# Fitting an antibody to an acid-edged, greasy surface

This site poses a mixed problem. Greasy side chains, which want to be covered by other greasy or aromatic groups, lie among acidic ones, which want a positive charge or a hydrogen bond. An antibody must satisfy both at once, without crowding the places where the chains run close.

The target is a DUF7668 domain-containing protein from Oscillospiraceae; the sequence may be one domain of it.

Target: MHGYQIRTLIEKMYLIQRLIVEQNWDELKKTCKIACEVEEILYEINQYPGKITCCENINDFFDTLVLGDFDGFNIYATIDFWYDNEQSDLSMECYAEFYGRLLKSITLNKVHVF

The binder is an antibody Fv, a paired VH and VL.

Starting design: VH: QVQLVQSGGGVVQPGRSLKLSCLASGYSIALSSMNWVKQRPGRGLEWIGRIEGSKGPTHYNQDFKDRFTISRDKSKNTLYLQMNSLRPEDTAVYYCARIQLKGLADWGQGTLVTVSS VL: DIQMTQSPSTLSASVGDRVTITCKASENIRYYLSWYQQKPGKAPKLLIYGASQLQTGVPSRFSGSGSGTDFTLTISSLQPDDFATYYCGQIGSRPLTFGQGTKVEVK

Modelled complex:
């Protein structure tokens, strides 16, 4: 997978995570396809005693990225959520479709402790 | 720097109980999935179970669920394995491990438990 | 429970050889597969996560490939430090399960 595709993917996943943290569901629905229920996302994020926060450093965010097998077009990826500015075991999984440099679509599959 | 330092092993008689400890440093166990893994002498790895970072739900391999209990003390940053009704087949090295990157990325040094008369 | 089957169980090799170890899952685990190295008296060490991603500090002669049910660990040119037992493990479904191990020993 090319560096420019990884950068596009991580920037989009960062935006998606921020919208979840802010609970801006209307903007989330405009930003990605959603293959899970908002109620399921809320259930998972509310199991934690601390405050859900956005990672302030994109590099620390990137360090939690796990990429699936890339077939030249499609890829799964996971990234972790943060609580009180500390990395947690809670992740979001996305499915991305690329056409060259273009991120054609991205789907939020689930929020889950893997 | 992440470290997991284990303690609490030893030789015990069948039917007795033992509590293993795993002290974490370099991160808070309060947000992490912490695991126990068993390895019998000359054998492979067997997952016992874990405690998740959130409100601490636990998940167990069915083979251990009735006798082993995973817990933690967040104030001591310490993970525990309570082993009850020990049997000779429980003789093994026991590892604690932290999930990172969707794998068991950090491991303790292992604790030997020997169950014999 | 997802069964993980490694092949071979034991492998004799010389320094410089290309070594290939396979791992088969009884169900689709997508990319949630890791490879571990273990030496006698030591804890396992994570080598590969996400089927193909190299853990920090692991030499580039190690590589992983595969998705779904069939996975491969490759050592491109075996070094003296690589004589060890290797395990695959999956985290895609609870309980977490491991392959039975592959011992790589000197020929």
């Amino acid at each position: 997978m090319h560096g420019y595709q990884i950068r596009t993917l991580i920037e989009k996943m960062y935006l998606i995570q921020r919208l979840i943290v802010e609970q801006n569901w209307d903007e989330l629905k405009k930003t990605c396809k959603i293959a899970c229920e908002v109620e399921e996302i809320l259930y998972e994020i509310n199991q934690y005693p601390g405050k859900i926060t956005c990672c302030e450093n994109i590099n620390d965010f990137f360090d939690t990225l796990v990429l699936g097998d890339f077939d030249g077009f499609n890829i799964y990826a996971t990234i972790d959520f943060w609580y009180d500015n500390e990395q947690s075991d809670l992740s979001m999984e996305c499915y991305a479709e690329f056409y060259g440099r273009l991120l054609k679509s991205i789907t939020l599959n689930k929020v889950h402790v893997f | 720097q992440v470290q997991l330092v284990q303690s609490g092993g030893g030789v015990v008689q069948p039917g007795r109980s033992l509590k293993l400890s795993c002290l974490a440093s370099g991160y808070s166990i309060a947000l992490s999935s912490m695991n126990w893994v068993k390895q019998r002498p000359g054998r492979g790895l067997e997952w016992i179970g874990r405690i998740e970072g959130s409100k601490g739900p636990t998940h167990y391999n069915q083979d251990f669920k009735d006798r082993f209990t995973i817990s933690r003390d967040k104030s001591k940053n310490t993970l525990y394995l309570q082993m009850n009704s020990l049997r000779p087949e429980d003789t093994a090295v026991y590892y604690c491990a932290r999930i990172q990157l969707k794998g068991l990325a950090d491991w303790g040094q292992g604790t030997l438990v020997t169950v014999s008369s | 429970d997802i069964q993980m089957t490694q092949s071979p169980s034991t492998l004799s090799a010389s320094v410089g050889d290309r070594v290939t170890i396979t791992c088969k899952a009884s169900e689709n685990i997508r990319y949630y597969l890791s490879w571990y190295q273990q030496k006698p008296g030591k804890a396992p060490k994570l080598l590969i996560y996400g089927a193909s991603q190299l853990q920090t500090g692991v030499p580039s002669r190690f590589s992983g490939s595969g998705s779904g049910t069939d996975f491969t660990l490759t050592i491109s040119s075996l070094q003296p430090d690589d004589f060890a037992t290797y395990y695959c493990g999956q985290i895609g479904s609870r309980p977490l399960t491991f392959g039975q191990g592959t011992k790589v020993e000197v020929k």

Binder residues carry the prefix H: or L: and are numbered sequentially along each chain; residues without a prefix belong to the target. Structures and binding outcomes alike were computed, not measured, so every effect described here, however plausible, is only a prediction.

In the starting model, H:Lys102 formed a salt bridge with Asp80 and L:Arg30 formed one with Glu93. H:Leu31 lay over Tyr48 and Tyr83, H:Ser33 hydrogen-bonded to Asp89, and L:Tyr31 and L:Tyr49 covered Val66.

## Design 1: H:Ser54Ala + H:Leu101Arg + L:Gln53Asn

These three swaps, in CDR-H2, CDR-H3 and CDR-L2, were made together, and computed binding went up. The design became the incumbent. H:Ala54 kept the serine's contacts with Gln47 and Tyr48. H:Leu101 had rested on Val66; H:Arg101 instead formed a salt bridge with Asp63 and hydrogen-bonded to its backbone. L:Asn53 kept the glutamine's hydrogen bond to the backbone of Leu67 but lost its packing there. The new charge pair with Asp63 may have helped, though the swaps were not separated here.

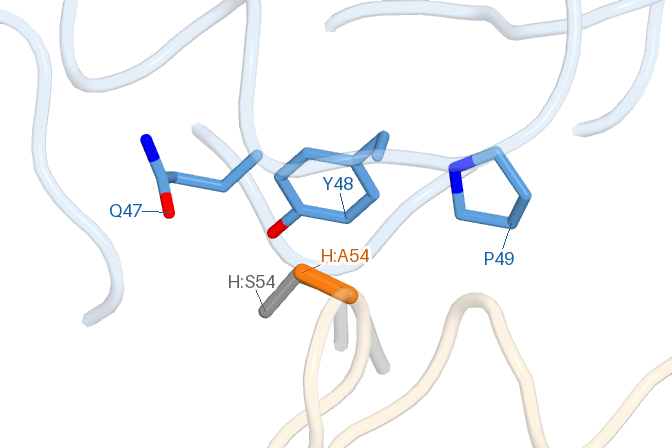
Close-up of H:Ser54Ala, with the old side chain in gray, the new one in orange and target residues Gln47, Tyr48 and Pro49 in blue. In every panel, a dashed line is a polar contact in that particular model; the discussion ignores those that don't recur across predictions.

## Design 2: L:Tyr32Ile

This single swap in CDR-L1 left computed binding about level, and the incumbent stayed. L:Tyr32 had hydrogen-bonded to Glu93 and packed against Phe114. L:Ile32 kept the Phe114 contact and gave up the hydrogen bond. That bond was perhaps dispensable because L:Arg30 and L:Tyr31 also engaged Glu93.

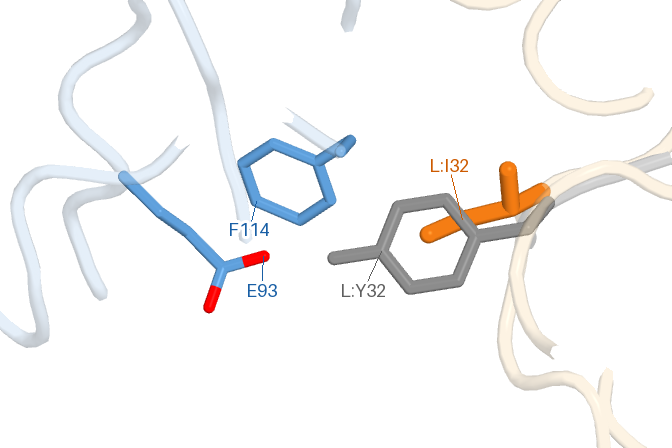
Close-up of L:Tyr32Ile with target residues Glu93 and Phe114.

## Design 3: H:Arg101Leu

Here one CDR-H3 position returned to its starting residue while the rest of the incumbent was kept. Computed binding went down, and the swap was dropped. H:Arg101 had paired with Asp63; H:Leu101 went back to Val66. In this setting, the greasy contact probably did not repay the lost charge pair.

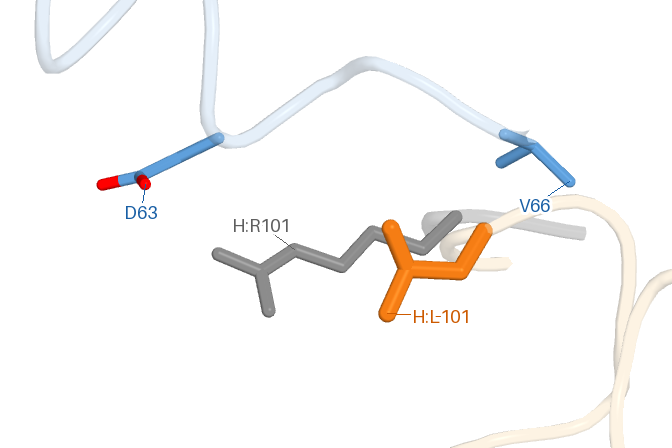
Close-up of H:Arg101Leu with target residues Asp63 and Val66.

## Design 4: H:Ser33Arg

With this swap in CDR-H1, computed binding went down a long way, and the incumbent was kept. H:Ser33 had met Asp89 through its backbone and its side chain, both by hydrogen bonds. The model could not place the variant reliably, so its new contacts are unknown. Arginine's opposite charge might seem to suit Asp89, but its bulk was probably too much for a spot held by a small serine.

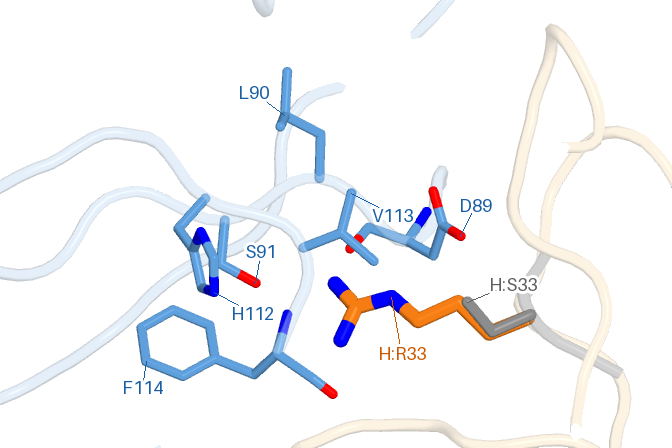
Close-up of H:Ser33Arg, laid onto the earlier design's pose, with target residues Asp89, Leu90, Ser91, His112, Val113 and Phe114.

## Design 5: H:Gly103Ala

This swap added one methyl group in CDR-H3. Computed binding went up, and H:Ala103 joined the incumbent. Neither the glycine nor the alanine made a steady contact with the target. Elsewhere, H:Ser28 lost a backbone hydrogen bond to Glu86 and H:Lys102 lost its packing on Val66. The contacts therefore do not explain the gain.

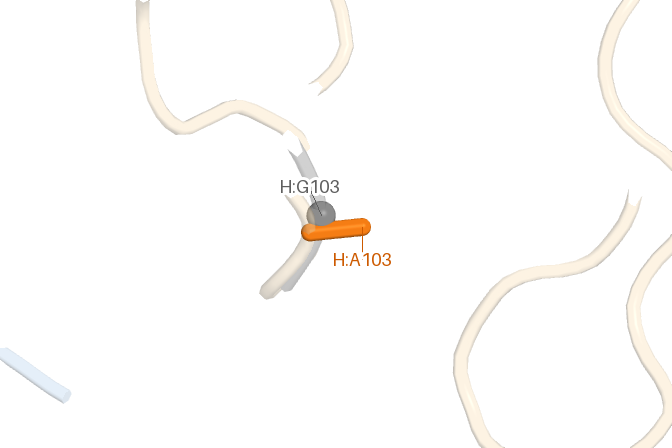
Close-up of H:Gly103Ala, where no target residue is close enough to be drawn.

## Design 6: H:Glu52Tyr + H:Arg101Ser + L:Asn53Gln

Computed binding fell far with this trio, and the incumbent stood. In CDR-H2, H:Glu52 had touched only Val113; H:Tyr52 kept that contact, reached Gln47 and Tyr48, and hydrogen-bonded to Glu44. In CDR-H3, H:Ser101 gave up the arginine's hydrogen bond to the backbone of Asp63 and only grazed Val66. In CDR-L2, L:Gln53 kept its bond to the backbone of Leu67 and added contact with Val66. H:Gly53 also lost its backbone hydrogen bond to Asp89. The short serine's weak hold near Asp63 may have contributed, but the blame cannot be divided among the three.

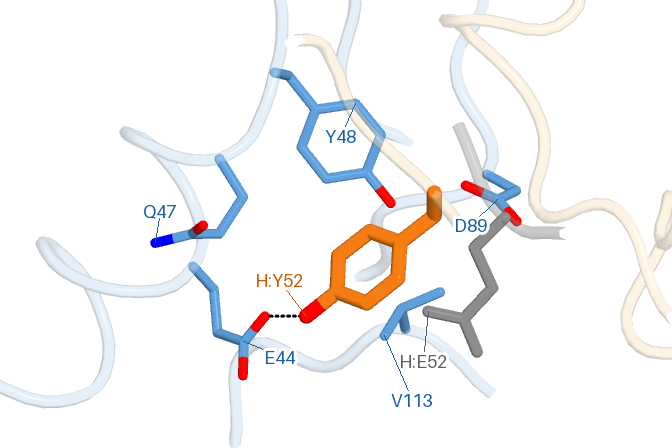
Close-up of H:Glu52Tyr with target residues Glu44, Gln47, Tyr48, Asp89 and Val113.

## Design 7: H:Arg50Trp + H:Lys102Thr + L:Tyr49Ile

Computed binding went down, and none of these swaps was carried forward. In CDR-H2, H:Arg50 had hydrogen-bonded to the backbone of Phe114; H:Trp50 made only slight contact there. In CDR-H3, H:Lys102 had held Asp80 by a salt bridge and Ser91 by a hydrogen bond, and H:Thr102 kept only the packing on Phe114. L:Ile49, in the light-chain framework, still covered Val66. Leaving acidic Asp80 without its positive partner is a likely part of the cost.

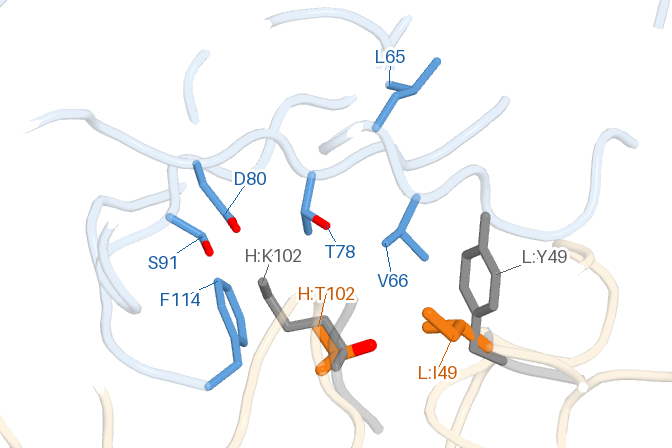
Close-up of H:Lys102Thr and L:Tyr49Ile with target residues Leu65, Val66, Thr78, Asp80, Ser91 and Phe114.

## Design 8: H:Gly53Ala

This small swap in CDR-H2 sent computed binding down, so the glycine stayed. H:Ala53 kept the backbone hydrogen bond to Asp89. Farther off, H:Arg101 lost its bond to the backbone of Asp63, while H:Gln100 gained packing on Gln87. The contacts at position 53 itself do not account for the drop.

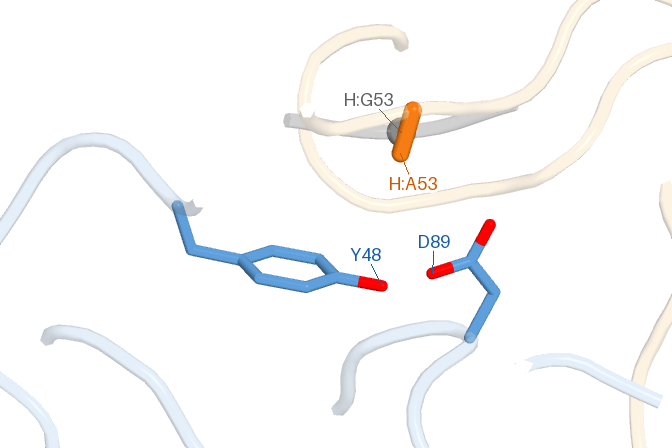
Close-up of H:Gly53Ala with target residues Tyr48 and Asp89.

## Design 9: H:Gly53His + H:Arg101Phe + L:Tyr49Asp

For this combination, computed binding went down a long way, and the incumbent was unchanged. The swaps replaced a glycine bonded to Asp89 through its backbone, an arginine bonded to the backbone of Asp63, and a tyrosine resting on Val66. None of the new side chains could be placed reliably. A charged aspartate is a poor match for greasy Val66, which may be one of several causes.

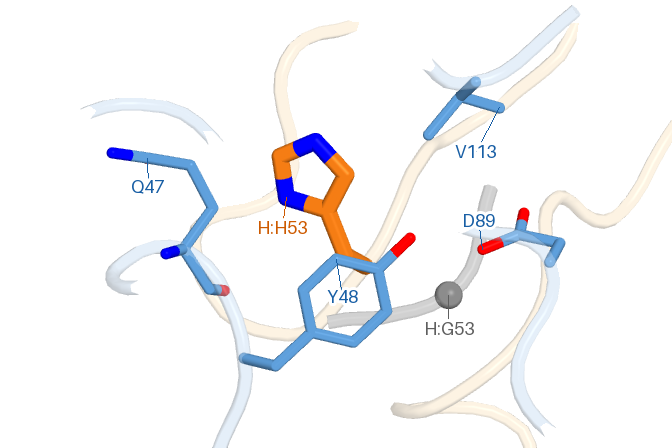
Close-up of H:Gly53His with target residues Gln47, Tyr48, Asp89 and Val113.

## Design 10: H:Glu52Thr + H:Arg101Lys + L:Arg30Lys

Computed binding dropped far, and all three swaps were set aside. Yet much of the interface looked intact. H:Thr52 still touched Val113. H:Lys101 still hydrogen-bonded to the backbone of Asp63 and added contact with Val66. L:Lys30 kept the salt bridge with Glu93 and the packing on Tyr76, along with the arginine's unfavorable closeness to Lys110. Small losses elsewhere, including the L:Tyr31 hydrogen bond to Glu93, do not clearly explain so large a fall.

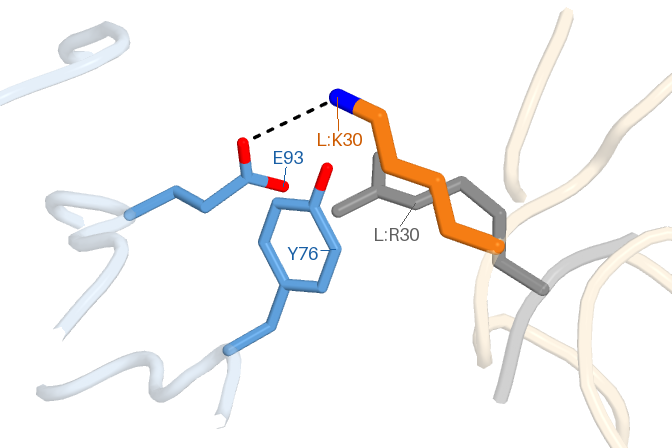
Close-up of L:Arg30Lys with target residues Tyr76 and Glu93.

## Design 11: H:Ser33His + H:Ala54Gln + H:Arg101Thr

Once more computed binding went down by a large margin, and the incumbent held. H:His33 kept the backbone hydrogen bond to Asp89 but lost the serine's side-chain bond to it, gaining one to Tyr48 instead. H:Gln54 formed a backbone-to-backbone hydrogen bond with Gln47 and packed against Tyr48 and Pro49. H:Thr101 lost the bond to Asp63 and scarcely met Val66. H:Leu31 lost contact with Tyr48 and Ser88. The larger side chains in CDR-H1 and CDR-H2 may have disturbed that neighbor, though the trio cannot be untangled.

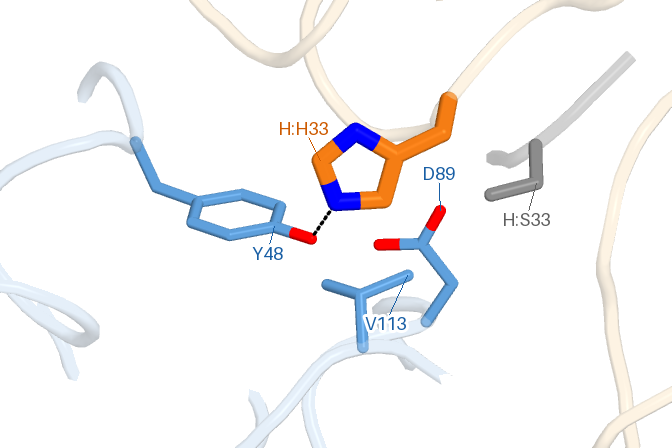
Close-up of H:Ser33His with target residues Tyr48, Asp89 and Val113.

## Design 12: H:Leu31Ile

This swap in CDR-H1 lowered computed binding, and leucine was retained. H:Ile31 kept the backbone pairing with Asp89 and the packing on Tyr48, Glu86 and Ser88. It lost Tyr83 and Gln87 and gained Pro49. The two side chains are equally greasy and equal in size, so the difference probably lies in shape.

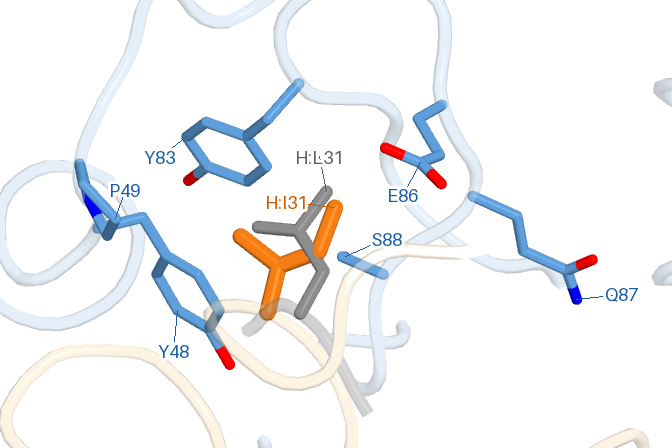
Close-up of H:Leu31Ile with target residues Tyr48, Pro49, Tyr83, Glu86, Gln87 and Ser88.

## Design 13: L:Arg30Gln + L:Tyr49Val + L:Gly50Leu

Computed binding went far down with these light-chain swaps, and the incumbent remained. L:Arg30 had paired with Glu93, L:Tyr49 had covered Val66, and L:Gly50 had lightly met Val66 and Leu67. The replacements had no reliable placement. Neutral glutamine cannot form a salt bridge with Glu93, a plausible but unisolated part of the loss.

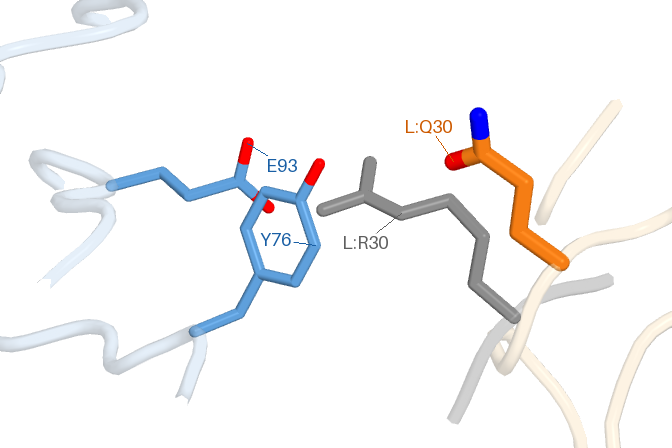
Close-up of L:Arg30Gln with target residues Tyr76 and Glu93.

## Design 14: H:Gln100Asn + H:Arg101Leu + L:Tyr32Ile

Computed binding went up, and this design became the new incumbent. H:Asn100 kept the glutamine's hydrogen bond to Gln87. H:Leu101 traded the backbone of Asp63 for packing on Thr64 and Val66, while H:Lys102 gained contact with Val66 and Thr78. L:Ile32 again kept Phe114 and lost the bond to Glu93. Fuller greasy cover around Val66 may have helped. H:Arg101Leu alone had lowered computed binding before H:Ala103 was present, and L:Tyr32Ile alone had left it level, so the credit belongs to the combination in its new setting.

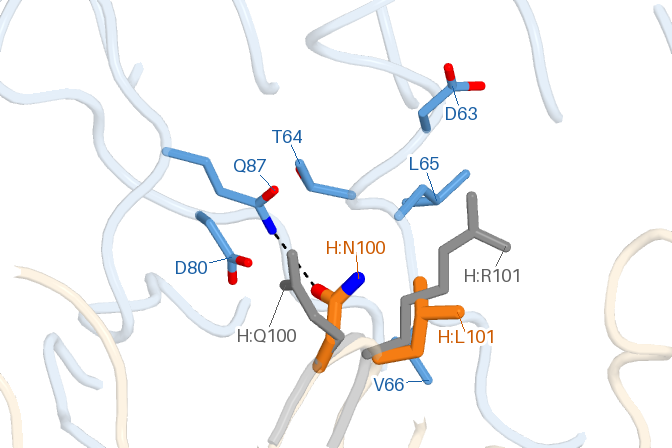
Close-up of H:Arg101Leu and H:Gln100Asn with target residues Asp63, Thr64, Leu65, Val66, Asp80 and Gln87.

## Design 15: L:Ile32Thr

This swap left computed binding about level, so L:Ile32 stayed. L:Thr32 lost the contact with Phe114 and made no steady one in its place. L:Arg30 regained packing on Tyr76, while H:Leu31 lost Tyr48. Contact with Phe114 from this position seems to count for little.

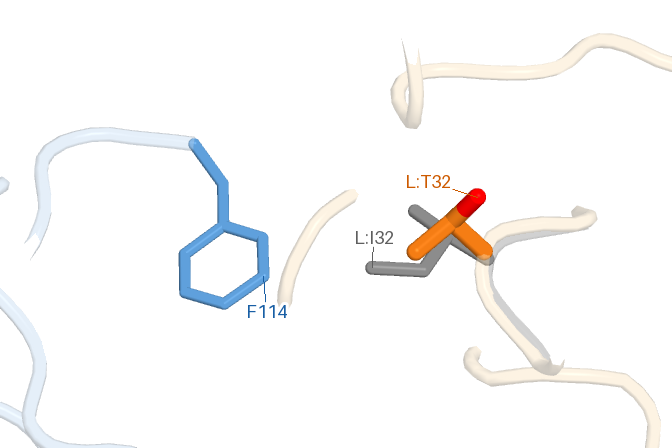
Close-up of L:Ile32Thr with target residue Phe114.

## The final design

The best design overall was Design 14, and its computed binding was far above that of the start. It differs from the start by H:Ser54Ala, H:Gln100Asn, H:Gly103Ala, L:Tyr32Ile and L:Gln53Asn; H:Leu101 is the starting residue restored.

Final design: VH: QVQLVQSGGGVVQPGRSLKLSCLASGYSIALSSMNWVKQRPGRGLEWIGRIEGAKGPTHYNQDFKDRFTISRDKSKNTLYLQMNSLRPEDTAVYYCARINLKALADWGQGTLVTVSS VL: DIQMTQSPSTLSASVGDRVTITCKASENIRYILSWYQQKPGKAPKLLIYGASNLQTGVPSRFSGSGSGTDFTLTISSLQPDDFATYYCGQIGSRPLTFGQGTKVEVK

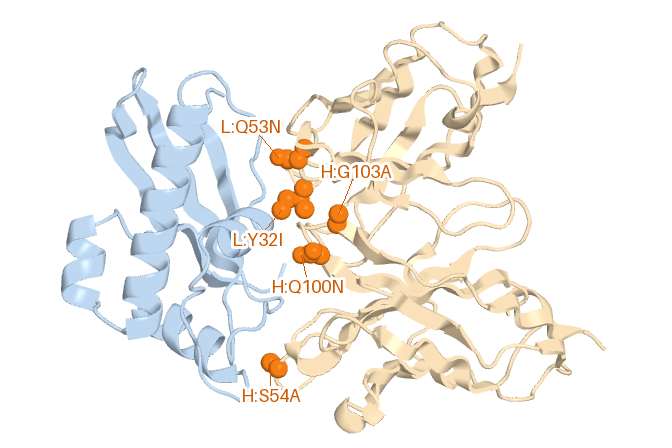
The whole final complex, with the target in pale blue, the binder in pale orange and the side chains that differ from the start as orange spheres.

## What this target wants from a binder

The predictions favor a leucine at H:31 over the Tyr48 and Tyr83 side of the site, and a small, polar serine at H:33 beside Asp89. Arginine at H:33 was costly on its own, and histidine fared badly in company. Glycine is favored at H:53, where even alanine lowered computed binding.

Positive charge appears useful opposite the acids: lysine at H:102 for Asp80 and arginine at L:30 for Glu93. Both lessons rest on combined swaps, and lysine at L:30 fell in a group despite keeping its salt bridge. Tyrosine at L:49 is the safest cover for Val66, again with no swap tested alone.

Position H:101 depends on its surroundings. Arginine facing Asp63 and leucine facing Val66 each appeared in an improved design, while serine, threonine, lysine and phenylalanine appeared only in groups that fell far. L:32 is tolerant, and alanine at H:103 is favored for reasons the contacts do not show.

Above all, the predictions advise against bulk beside Asp89, against leaving Asp80 or Glu93 without a positive partner, and against counting contacts as proof of gain: tyrosine at H:52 made more of them in a design that fell far.